Mutations in a minibinder against a Methanococcus RelE/ParE family toxin

The target is a type II toxin-antitoxin system RelE/ParE family toxin from Methanococcus.

Target sequence: MEIEEFLEIIKTLSKTNYELTEHFVHRLEERNFKFDELYNIIKTKKCKGIINQNSDTFKLYYEYDSKKDIILVIAYRFNKFYFISPIPQDSKRRTKHE

Starting binder sequence: MDIEIIFKKSGFVARGEGDGNSYFLEITPSKDFSPSEKELLRFYNVAKKIFEKYGATVTLKNGKIILEVPVDDDKLMILASNVDDRVNQ

Predicted starting complex, target first:
Amino acid sequence: MEIEEFLEIIKTLSKTNYELTEHFVHRLEERNFKFDELYNIIKTKKCKGIINQNSDTFKLYYEYDSKKDIILVIAYRFNKFYFISPIPQDSKRRTKHE
Amino acid sequence: MDIEIIFKKSGFVARGEGDGNSYFLEITPSKDFSPSEKELLRFYNVAKKIFEKYGATVTLKNGKIILEVPVDDDKLMILASNVDDRVNQ
């Protein structure tokens, strides 16, 4: 699946067409994240970047807040989204001058 | 691996591929953006300045920017965000 195809398909994400892997749930709990928050990010924010890791698995980069980005590893299989891993990333940037 | 990077503030998109340690990308304006020559050169010069510190080759050809950079995907995204911010400071 091409990146452009996946970017169109992810727009169809709904409350009925996803599953969370055990690893994803464990990582959410460790980080005290709520899935509804990440779901809303996907539905309302523009993706900062996307990598196709293999034929059906994508790494999506989103802004989470002013200090962090969130990386979501998602597979699309059998007309469902499988949430594999949430990875917070420190996005520290210079404040004004570079 | 195929990759796409959105320079949301600047109005550019990078598309290309890499092996997880090095990437080859073509940077062009977003669909709804027609940059002036000055806007294109500003983006190019900022990208060149930032990426070349990490061993990249940044070339401007026929209104397109070609980026070859020996960094992993996470570093690439950080550097791309830095470019987007500096262009729009």

All structures and changes in binding described here come from computation, not from measurement.

Problem: What is the call on D74T, in the binder's second helix: keep, cut, or indifferent?

Solution: Indifferent; predicted binding is flat, so Asp74 stays. Aspartate forms a salt bridge with target Lys59 and a hydrogen bond to target Tyr61, while threonine only grazes them. Binder Met77 also loses its packing against target Ile51. These contacts appear dispensable here.

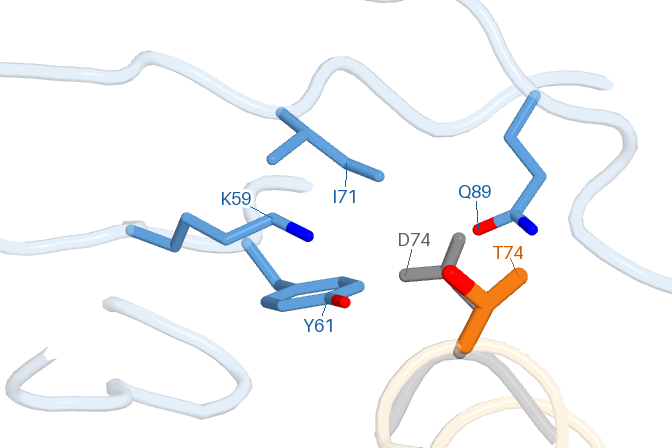
D74T, with the old side chain gray, the new one orange, and target Lys59, Tyr61, Ile71 and Gln89 blue. In every panel, a dashed line is a polar contact in that particular model; the discussion ignores those that don't recur across predictions.

Problem: Does I5M, in the binder's first strand, compromise recognition of the target?

Solution: Yes, predicted recognition is compromised, and Ile5 stays. Isoleucine only brushes target Lys48 and Gly49, and the mutant cannot be placed reliably, so contacts do not explain the loss. A beta-branched side chain may help hold this strand in shape.

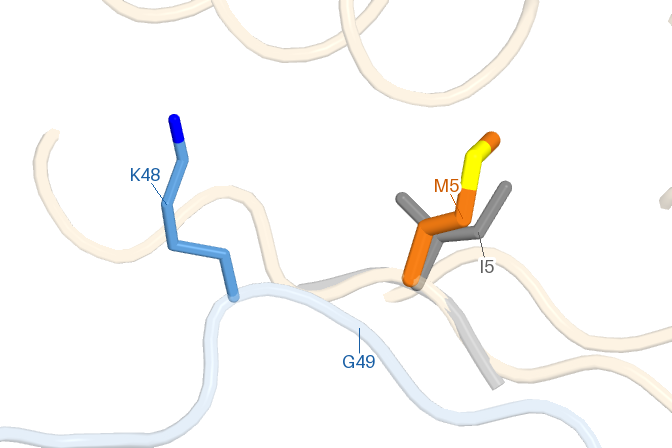
I5M beside target Lys48 and Gly49.

Problem: How is the thermodynamic favourability of binding affected by I6K?

Solution: It is predicted to fall sharply, and the mutation is dropped. Binder Ile6 rests against target Lys48 and shares a backbone hydrogen bond with it. The mutant has no dependable bound structure; a positive charge beside that lysine plausibly replaces packing with repulsion.

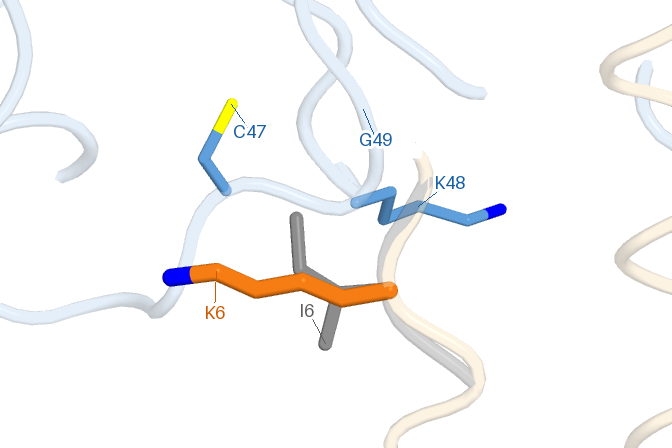
I6K laid onto the earlier design's pose, with target Cys47, Lys48 and Gly49.

Problem: Is binding preserved, improved, or reduced following D74L?

Solution: Preserved, by prediction, and the best design so far is unchanged. Leucine gives up aspartate's bonds to target Lys59 and Tyr61 and finds little packing in return. Binder Asp73 picks up a hydrogen bond to that tyrosine, which may compensate.

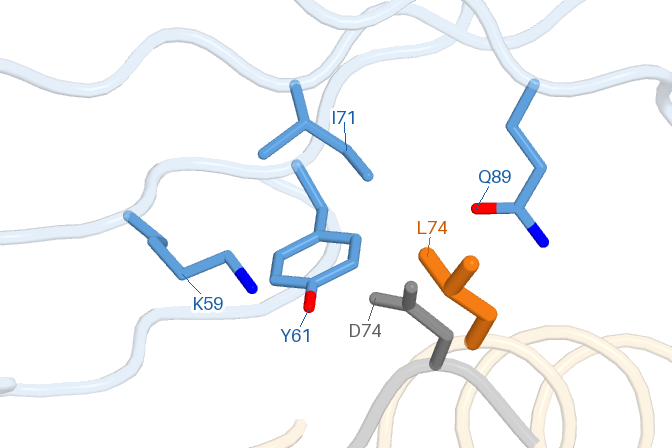
D74L with target Lys59, Tyr61, Ile71 and Gln89.

Problem: Give me a call on S81D, in the binder's second helix: keep, cut, or indifferent?

Solution: Indifferent; modelled binding is level, and Ser81 stays. Serine's hydrogen bond to target Lys48 becomes a salt bridge, but the new carboxylate also lies near target Asp69. Attraction and repulsion may cancel.

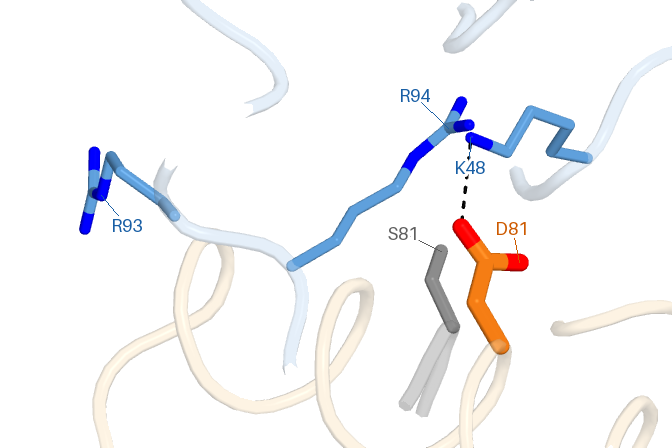
S81D with target Lys48, Arg93 and Arg94.

Problem: Does N82I, one residue along that helix, compromise recognition?

Solution: No, predicted recognition is unaffected, and Asn82 stays. Asparagine hardly reaches target Arg93, whereas isoleucine lies against target Arg94 and His97. This polar stretch near the target's chain end seems to offer little reward for hydrophobic contact.

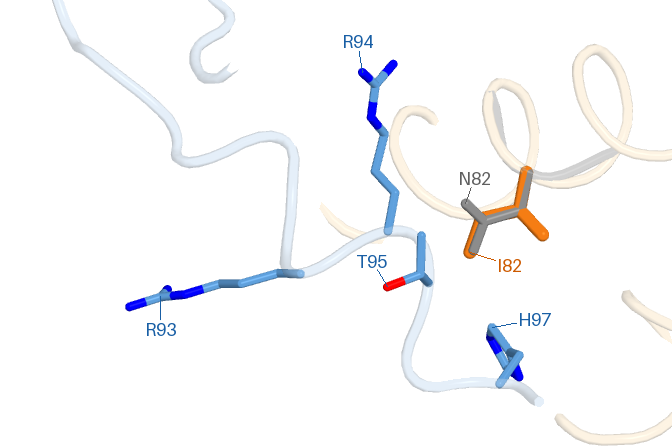
N82I with target Arg93, Arg94, Thr95 and His97.

Problem: How does D2K, in the binder's first strand, affect the favourability of binding?

Solution: It goes up in the prediction, making this the best design so far. Binder Asp2 sits near the like charge of target Glu2. Lysine forms a salt bridge there and keeps the backbone hydrogen bond to target Asn52. Turning repulsion into attraction probably explains the gain.

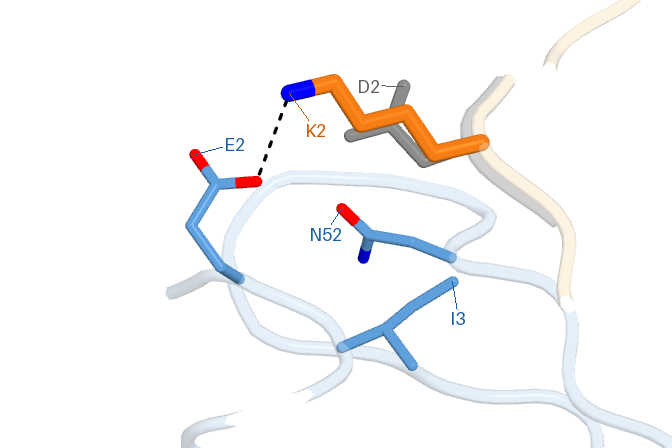
D2K with target Glu2, Ile3 and Asn52.

Problem: Is binding preserved, improved, or reduced following K2W+M77V?

Solution: Greatly reduced, by prediction, so neither is kept. Binder Lys2 pairs with target Glu2, and Met77, in the binder's second helix, covers target Gly49, Ile51 and Tyr61. Tryptophan lacks the charge and valine may be too short, but the mutant's placement is uncertain and neither mutation can be blamed alone.

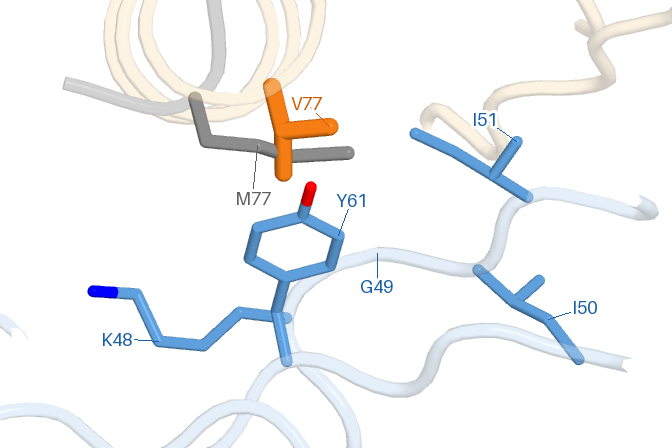
M77V with target Lys48, Gly49, Ile50, Ile51 and Tyr61.

Problem: What is the call on N82R: keep, cut, or indifferent?

Solution: Indifferent; computed binding is flat, and Asn82 stays. A glancing contact with target Arg93 gives way to equally faint ones with target Thr95 and Lys96. As with isoleucine, the position looks peripheral.

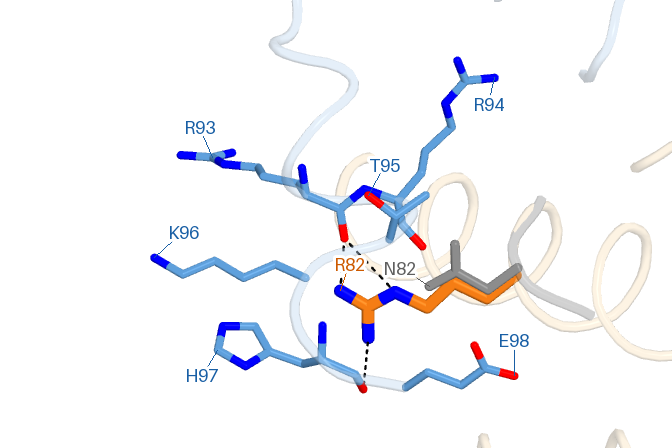
N82R with target residues Arg93 through Glu98.

Problem: Does I6F compromise recognition of the target?

Solution: No, predicted recognition improves greatly, and Phe6 joins Lys2 in the best design so far. Where isoleucine meets target Lys46 and Lys48, the ring spreads across target Leu7, Cys47, Lys48, Gly49 and Ile50, with the backbone hydrogen bond intact. Binder Lys8 also gains a hydrogen bond to the backbone of target Lys46. Phenylalanine probably fills a hydrophobic patch beyond isoleucine's reach.

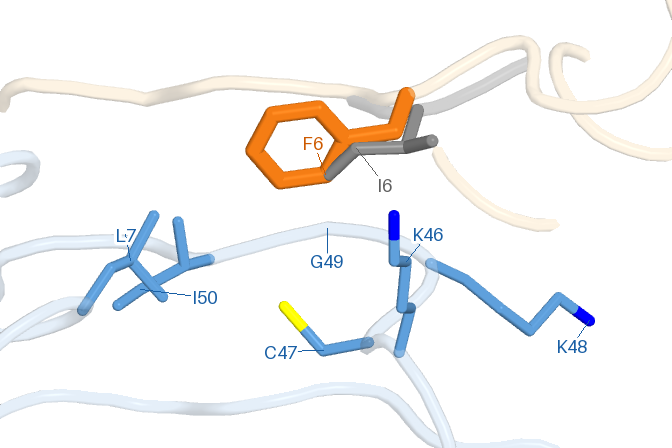
I6F with target Leu7 and Lys46 through Ile50.

Problem: How is the thermodynamic favourability of binding affected by D73Q, in the binder's second helix?

Solution: It is computed to drop steeply, so Asp73 stays. Glutamine still leans on target Ile51 and adds a hydrogen bond to target Tyr61, but binder positions 73 and 74 both lose their salt bridges to target Lys59. That loss apparently outweighs new contacts from binder Lys8 to target Lys46 and from binder Asp74 to target Gln89.

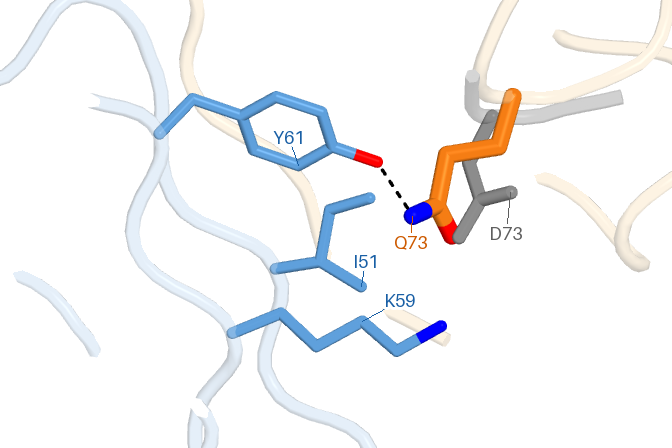
D73Q with target Ile51, Lys59 and Tyr61.

Problem: Is binding preserved, improved, or reduced following I5E?

Solution: Predicted binding is severely reduced, and Ile5 stays. Its light touch on target Lys48 and Gly49 explains little, and no trustworthy arrangement emerges for the mutant. Together with methionine, this suggests that isoleucine supports the binder's own structure, where a charge is especially disruptive.

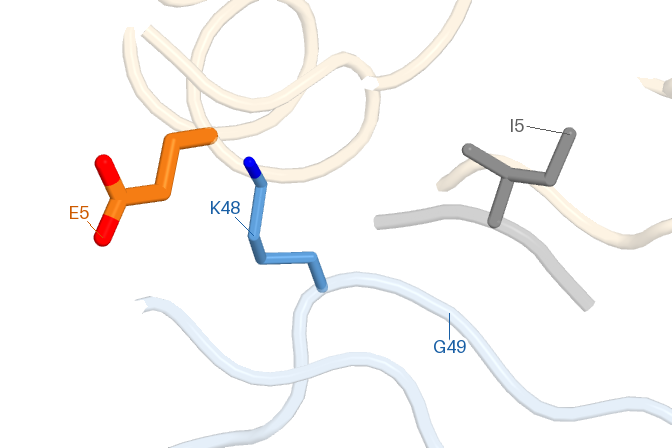
I5E laid onto the earlier design's pose, with target Lys48 and Gly49.

Problem: Give me a call on D73W: keep, cut, or indifferent?

Solution: Cut; modelled binding is far worse. Tryptophan contacts target Ile50, Ile51, Lys59, Tyr61 and Ile71, but forfeits aspartate's salt bridge to that lysine. Binder Lys8 gains packing against target Lys46, yet binder Lys8, Asp74 and Ser81 all lose hydrogen bonds to the target. The missing charge probably matters, as with glutamine, and the bulk may unsettle the wider interface.

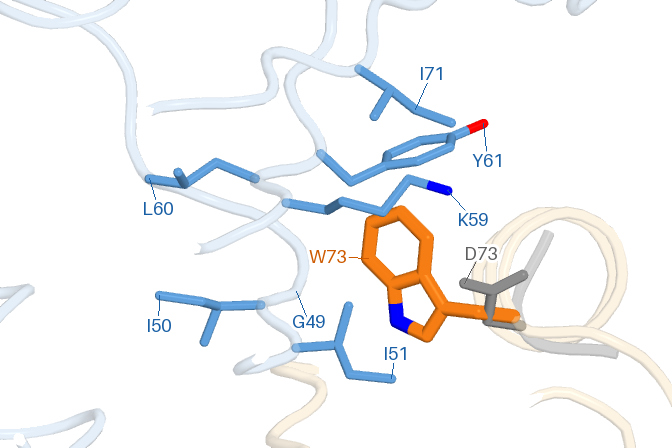
D73W with target Ile50, Ile51, Lys59, Tyr61, Ile71 and their neighbours.

Problem: Does M1N+F24R, in the binder's first and third strands, compromise recognition?

Solution: No, predicted recognition improves, and both enter the best design so far. Binder Asn1 retains methionine's contact with target Gln53 but not with target Ile51, while position 24 has no lasting target contact before or after. Elsewhere, binder Arg15 gains a salt bridge to target Glu4, and binder Phe6 and Lys8 settle against target Lys46. The benefit may be indirect, and neither mutation can take sole credit.

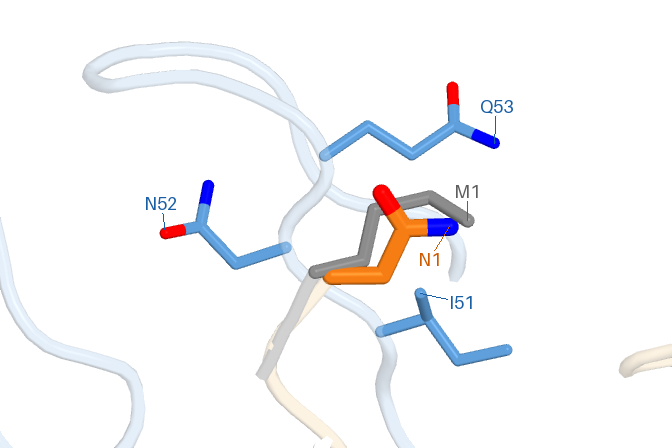
M1N with target Ile51, Asn52 and Gln53.

Problem: How does D74N affect the favourability of binding?

Solution: It is essentially unaffected in the prediction, so Asp74 stays. Asparagine keeps the hydrogen bond to target Tyr61 without the salt bridge to target Lys59, and binder Phe6 slips off target Lys46. Like threonine and leucine, it suggests this position needs no charge.

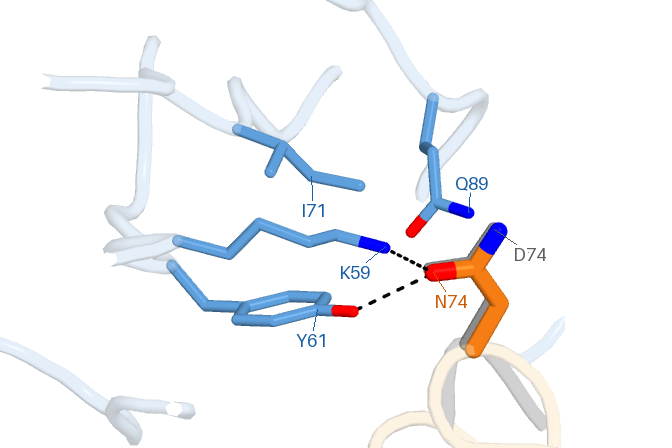
D74N with target Lys59, Tyr61, Ile71 and Gln89.

Problem: Is binding preserved, improved, or reduced following I3M+K8E?

Solution: Preserved, by prediction, and neither is carried forward. In the binder's first strand, Met3 lies against target Ile51 as isoleucine does. In the following loop, binder Glu8 still touches target Lys46 but loses lysine's hydrogen bond to its backbone, and binder Phe6 loses contact with that residue. These losses seem minor, though opposing effects could be hidden within the pair.

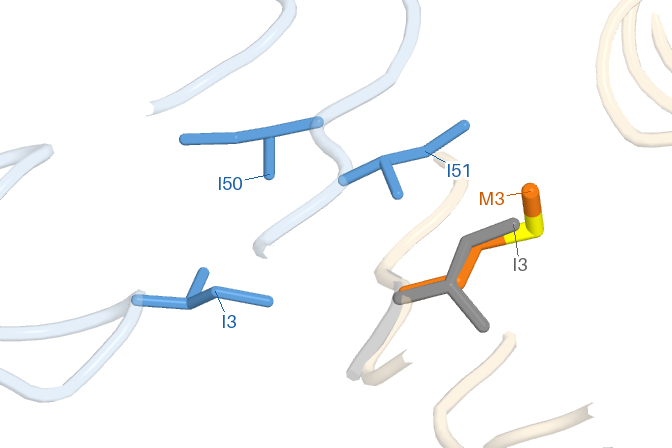
I3M with target Ile3, Ile50 and Ile51.

The best design overall carries M1N+D2K+I6F+F24R. It is predicted to bind far better than the start, with a confidently modelled interface.

Final binder sequence: NKIEIFFKKSGFVARGEGDGNSYRLEITPSKDFSPSEKELLRFYNVAKKIFEKYGATVTLKNGKIILEVPVDDDKLMILASNVDDRVNQ

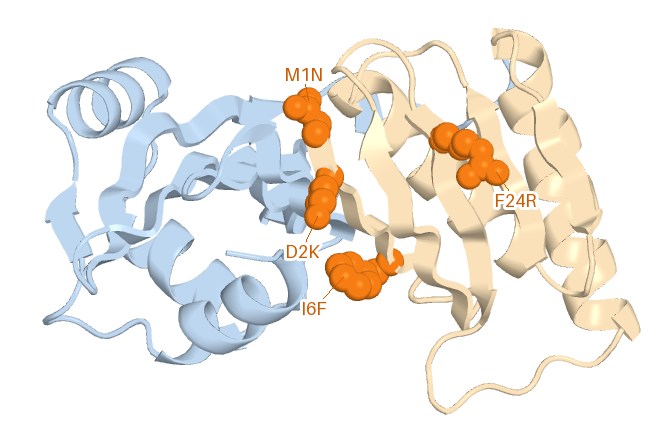
The final complex, with the target pale blue, the binder pale orange, and side chains that differ from the start as orange spheres.

The predictions favour a binder whose first strand pairs, through the backbone of positions 2, 4 and 6, with target Asn52, Ile50 and Lys48. Along that strand they prefer a positive charge at position 2, facing target Glu2, isoleucine at 5, and an aromatic ring at 6, reaching target Leu7 and Ile50. In the binder's second helix they favour aspartate at 73, paired with target Lys59. Binder Met77 is probably worth retaining, though it is only changed within a pair, and binder Asn1 and Arg24 are supported only together.

Binder positions 74, 81 and 82 tolerate the substitutions tried, as do 3 and 8 jointly, without predicted gain. The predictions argue against an acid at position 2, methionine or glutamate at 5, lysine at 6, and trading the charge at 73 for a neutral side chain, even one that touches more of the target.